Scientist: The target is a DUF7793 domain-containing protein from Saprospira.

Target sequence: MEKQNYIKTPIAKAWPIAPGIIRVVYDEVITNPDDVHAHIDQLRQTFGEGLWLLSDLRQMKKTNQEVRSALSSGKIVAVGAAVIMGNGLSKIIGNLFLKFSKPKITTRIFTDEEKAIEWLKEQVVK

Starting minibinder: SAEKLREFIRSIVEELSNNPEAKYYKPPIADLREILKNASDDTIKKKFIEFIKKYSGDAILDDFIDDF

In silico complex, binder last:
């Protein structure tokens, strides 16, 4: 079995892929902020705090500001994230936006999953 | 603010234009330059949202625009 400690939250599937690194694959439609709070609680209870996330947004097609606000408020479980997006234009725009917004946790956007994992492993060792 | 959004859009144009694959970004670069040239302060947010919907499929980017 390739996945261990796999969980399904109201908004995602999540499992460890390396020490300190949890993969989170978000669902296609995420519009209820209560589901986000439950998700954050399940991640904390299962995996603890101080996590680095591989956040896969490639399946997400619909969300809203209330969901993003809820995710931002729950960053207590994560110290940083690599975010996977589906195209290069989205990656460029997203990373530029991060420079303007100055997120509270270390965040970087990728289109290449292997590069995202490599970057995360470098962050965990620090 | 419209001024901050213009600054952001100019940053996108610069990054895309300096990309080694810039030839594949010619249509979005042209559209962004048109927005910078012709959109008023009152319309630029709407025009940029239309741009994102045209060239990106990532729903989260539409919401980032509300931060300006």

All structures and binding outcomes here are computed predictions, not measurements.

What does D67L do in the binder's fourth helix?

Colleague: It is predicted to be neutral. Leucine rests against target Phe97, as aspartate does, so the greasier side chain brings no evident advantage. The starting sequence remains the working design.

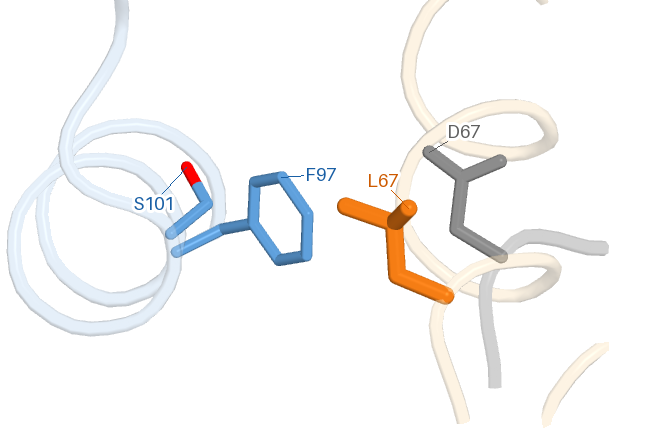
D67L near target Phe97 and Ser101, with the old side chain gray, the new one orange and target residues blue. Here and below, any dashes link polar atoms that lie close in one sampled model; some don't hold up in repeat predictions, and the text doesn't count them.

Scientist: And F8M, in the first helix?

Colleague: Predicted binding is weaker, so phenylalanine stays. Its ring lies against target Ile93, Leu96, Phe97 and Phe100, while methionine reaches only Phe97 and Phe100. A slim, flexible chain probably covers this hydrophobic patch less well.

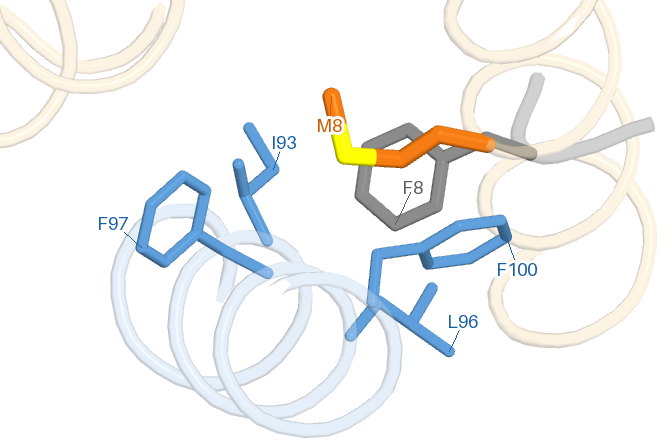
F8M with target Ile93, Leu96, Phe97 and Phe100.

Scientist: What about S56N, in the loop before the fourth helix?

Colleague: Predicted affinity is unchanged, and the edit is dropped. Serine's hydrogen bond to target Ser90 disappears, and asparagine only grazes Asn87 and Ser90. The backbone of binder Asp58 now bonds to that serine, which may compensate.

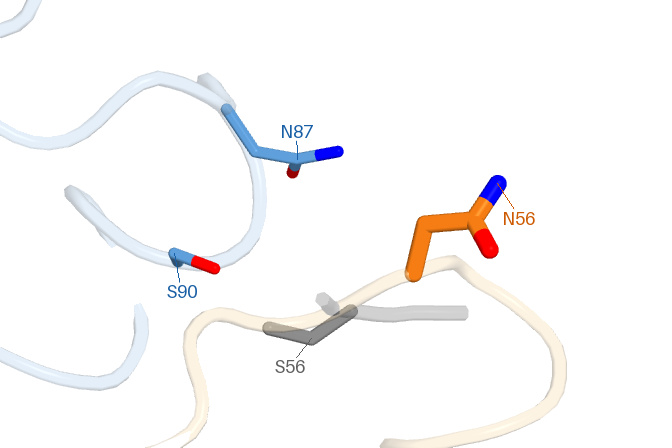
S56N beside target Asn87 and Ser90.

Scientist: How does L16R+L61R fare, changing the first and fourth helices together?

Colleague: It brings a large predicted loss and is discarded. Binder Leu16 normally contacts target Leu89 and Ile92, and binder Leu61 contacts target Ser90 and Ile93. With the arginines, the binder cannot be placed reliably. Long, charged chains probably suit this largely nonpolar surface poorly, but this mutant cannot separate their effects.

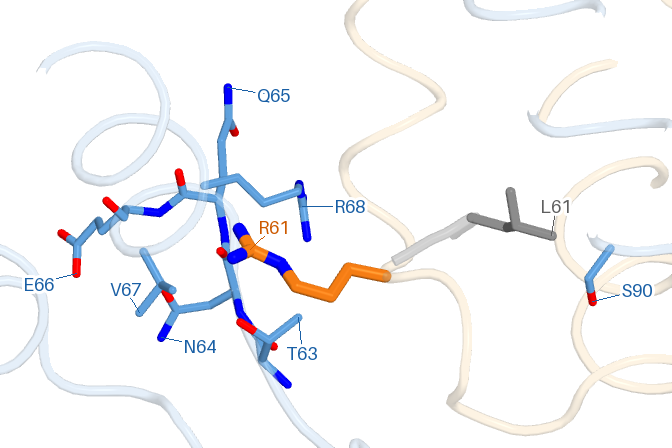
L61R, with the mutant laid onto the earlier design's pose, near target Thr63 through Arg68 and Ser90.

Scientist: What happens with F68L, at the binder's tail?

Colleague: The mutant is predicted to bind about as well, and is set aside. Leucine takes over the contact with target Phe97, suggesting that an aromatic ring is optional here.

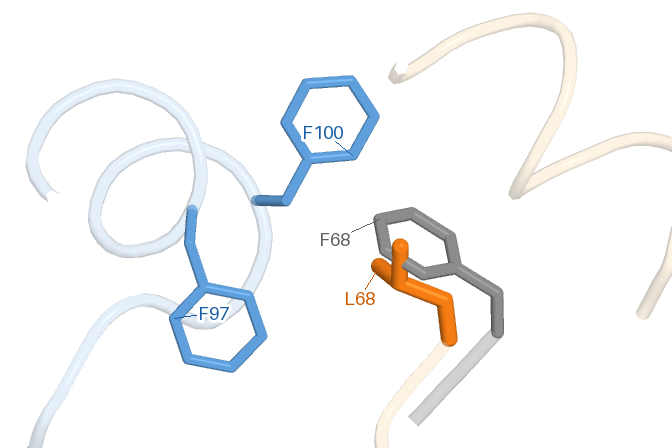
F68L near target Phe97 and Phe100.

Scientist: And F68D, putting a charge there?

Colleague: That is also predicted to be neutral, so phenylalanine remains. Aspartate makes no lasting contact, and binder Asp67 leaves target Phe97 too. Binder Asp63 trades its salt bridge with target Arg68 for hydrogen bonds to Arg68 and Asn64. The tail's contact seems dispensable.

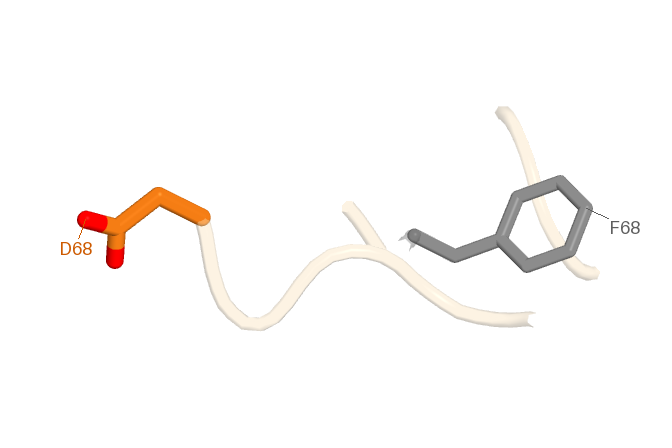
F68D, with the old binder laid onto the new pose and no target residue close enough to draw.

Scientist: What does F64I do in the fourth helix?

Colleague: Predicted affinity rises, and this mutant becomes the working design. Both side chains touch target Phe97, but now binder Asp58 bonds to the backbone of target Gly86, binder Ala59 meets target Lys61, and binder Asp63 meets target Asn64. Binder Glu7 loses target Phe100. The smaller hydrophobe may let the helix settle more snugly.

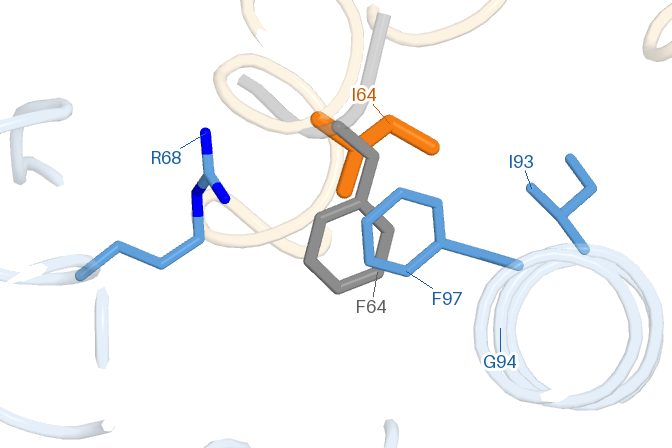
F64I among target Arg68, Ile93, Gly94 and Phe97.

Scientist: How does F8M behave with Ile64 in place?

Colleague: Predicted binding is much weaker, so Phe8 is retained. Methionine again misses target Ile93 and Leu96, and binder Asp58 also loses its bond to target Gly86. The ring may help seat the whole binder.

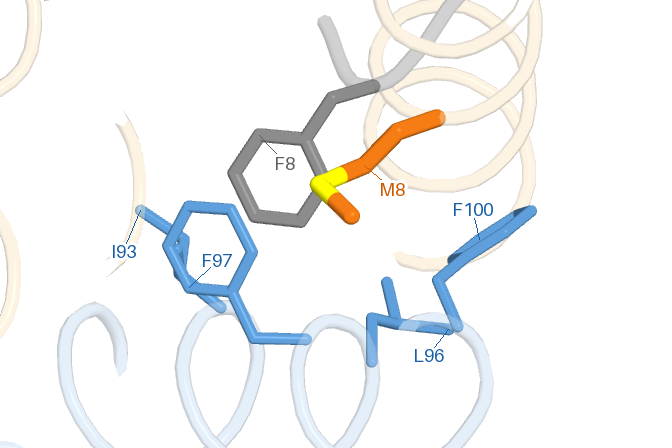
F8M on the updated design, with target Ile93, Leu96, Phe97 and Phe100.

Scientist: What about L16N on its own?

Colleague: It is predicted to be strongly deleterious and is not kept. Leucine's contacts with target Leu89 and Ile92 give way to an uncertain binding arrangement. A polar amide is probably a poor partner for those hydrocarbon side chains, which fits the earlier mutant with arginine here.

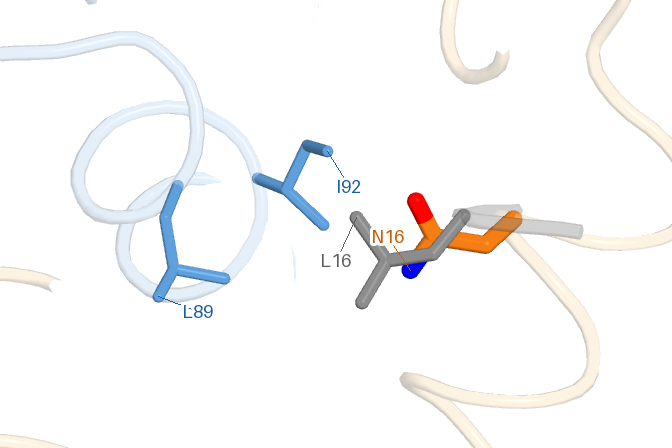
L16N with target Leu89 and Ile92.

Scientist: And I12V, a turn earlier in that helix?

Colleague: Predicted binding holds steady, and the working design keeps isoleucine. Valine still reaches target Ile93 and Leu96, so a slightly shorter branched hydrophobe appears sufficient.

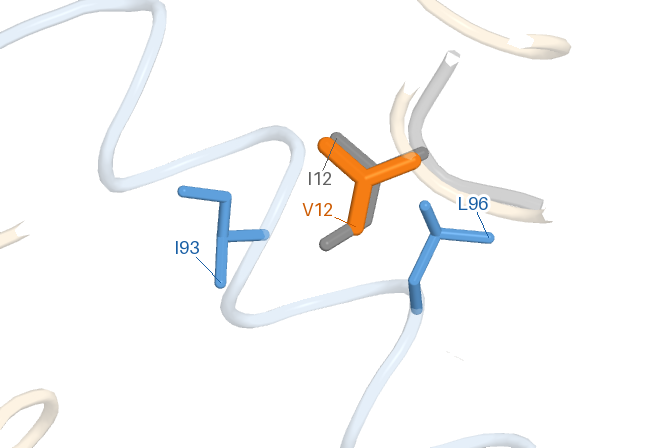
I12V against target Ile93 and Leu96.

Scientist: What comes of D63W in the fourth helix?

Colleague: There is no clear predicted change, and it isn't adopted. Aspartate touches target Asn64, Gln65 and Arg68, with a backbone hydrogen bond to the arginine. Tryptophan keeps only a packing contact with Arg68, and the contacts don't explain why that costs so little.

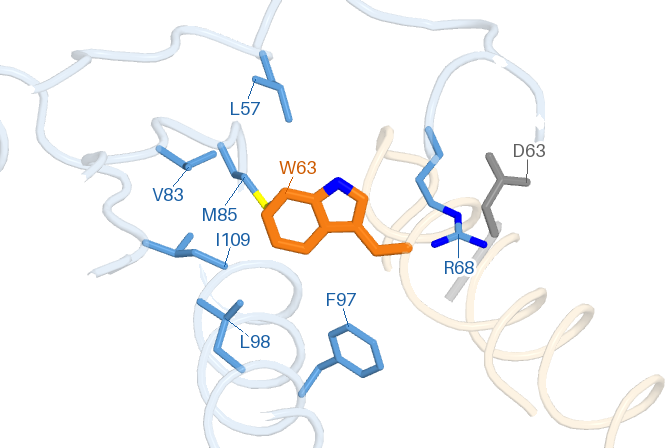
D63W, with the old binder laid onto the new pose, near target residues including Leu57, Arg68, Met85 and Phe97.

Scientist: And D63S?

Colleague: A predicted gain makes this the working design. Serine preserves the contact with target Asn64 and the backbone bond to Arg68, and adds a side-chain hydrogen bond to that arginine. A short hydroxyl may fit this polar spot better than aspartate, despite giving up the complementary charge.

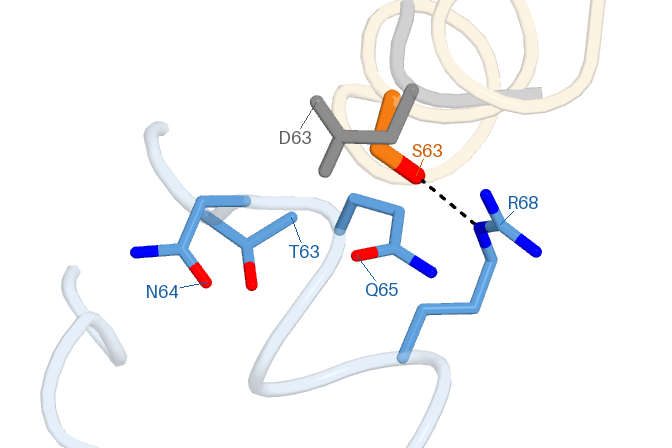
D63S beside target Thr63, Asn64, Gln65 and Arg68.

Scientist: What does G57V do in the loop?

Colleague: Predicted affinity stays level, so glycine remains. Glycine only skims the target, whereas valine presses against its Leu89, Ser90 and Ile93. However, binder Tyr55 and Ser56 lose hydrogen bonds to target Asn87 and Ser90, respectively, perhaps offsetting the new packing.

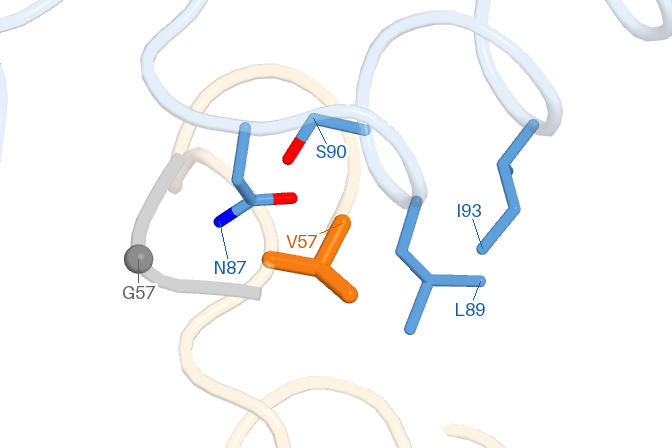
G57V with target Asn87, Leu89, Ser90 and Ile93.

Scientist: How about F8I+D66L, in the first and fourth helices?

Colleague: This mutant is predicted to bind far worse, and neither edit is kept. Ile8 contacts target Phe97 and Phe100 but loses Ile93 and Leu96, while Leu66 hardly reaches target Gln65, which aspartate contacts. The resemblance to F8M points toward the missing ring, though D66L may contribute.

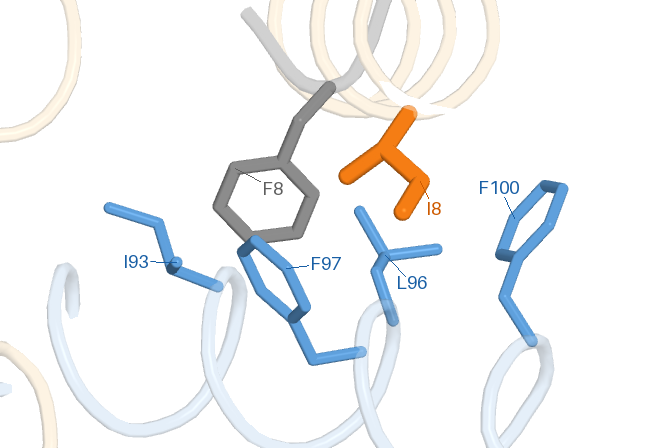
F8I with target Ile93, Leu96, Phe97 and Phe100.

Scientist: And A59P, at the start of the fourth helix?

Colleague: It is predicted to be neutral, and alanine stays. Proline, often tolerated at a helix's beginning, keeps target Met60 and Lys61 and adds Lys62. Binder Asp58 meanwhile loses its Gly86 bond and its packing with target Met85 and Ser90, possibly cancelling any benefit.

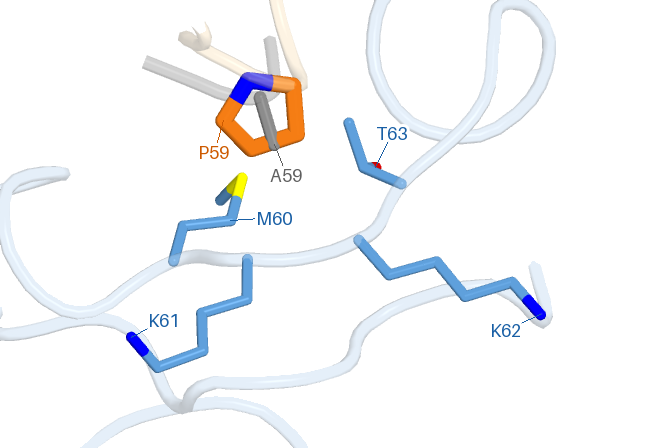
A59P along target Met60, Lys61, Lys62 and Thr63.

Scientist: What does P28K+S56K do, in the second helix and the loop?

Colleague: Predicted binding is stronger, and both edits join the working design. Lys28 lies against target Leu89, which proline only brushes, perhaps using its long hydrocarbon stem. Lys56 gives up serine's bond to target Ser90, but its backbone bonds to target Asn87 in place of binder Tyr55. Binder Asp58 gains a backbone bond to target Ser90. Neither lysine is tested alone, so the credit cannot be divided.

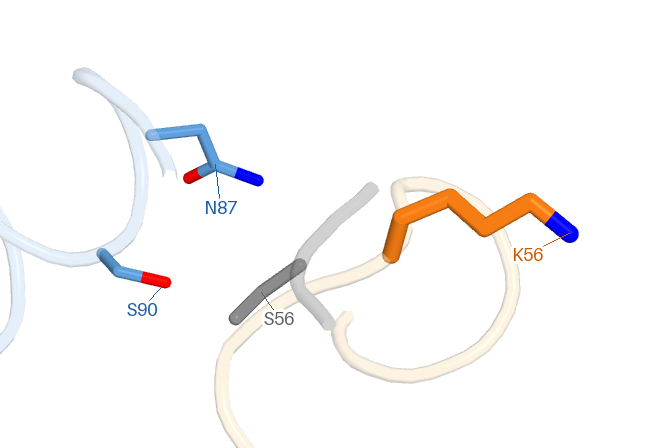
S56K beside target Asn87 and Ser90.

Scientist: Which design is best overall?

Colleague: That one, carrying P28K+S56K+D63S+F64I. It is predicted to bind far better than the start, with a confidently modelled interface.

Final sequence: SAEKLREFIRSIVEELSNNPEAKYYKPKIADLREILKNASDDTIKKKFIEFIKKYKGDAILDSIIDDF

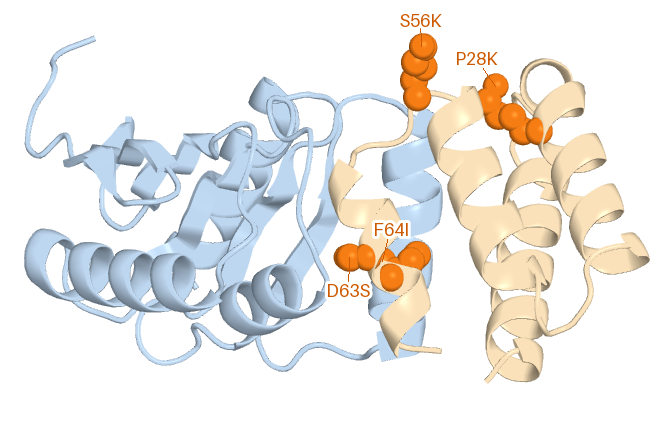
The final complex, with the target pale blue, the binder pale orange and side chains that differ from the start as orange spheres.

Scientist: So what does this target want from a binder?

Colleague: The predictions favor hydrophobic cover for the target helix bearing Leu89, Ile92, Ile93, Leu96, Phe97 and Phe100. On the binder, that means phenylalanine at 8, leucine at 16, isoleucine or valine at 12, and isoleucine rather than phenylalanine at 64. Leu61 also lies on this surface, though it is never changed alone.

Beside that patch, they favor hydrogen bonds from binder Asp58 to target Gly86 and Ser90, and from binder Ser63 to target Arg68, along with the lysines at 28 and 56 as a pair. Binder positions 67 and 68 seem forgiving, and extra bulk at 57, 59 or 63 brings no predicted gain. The changes to avoid are removing the ring at 8 and putting a polar or charged side chain at 16.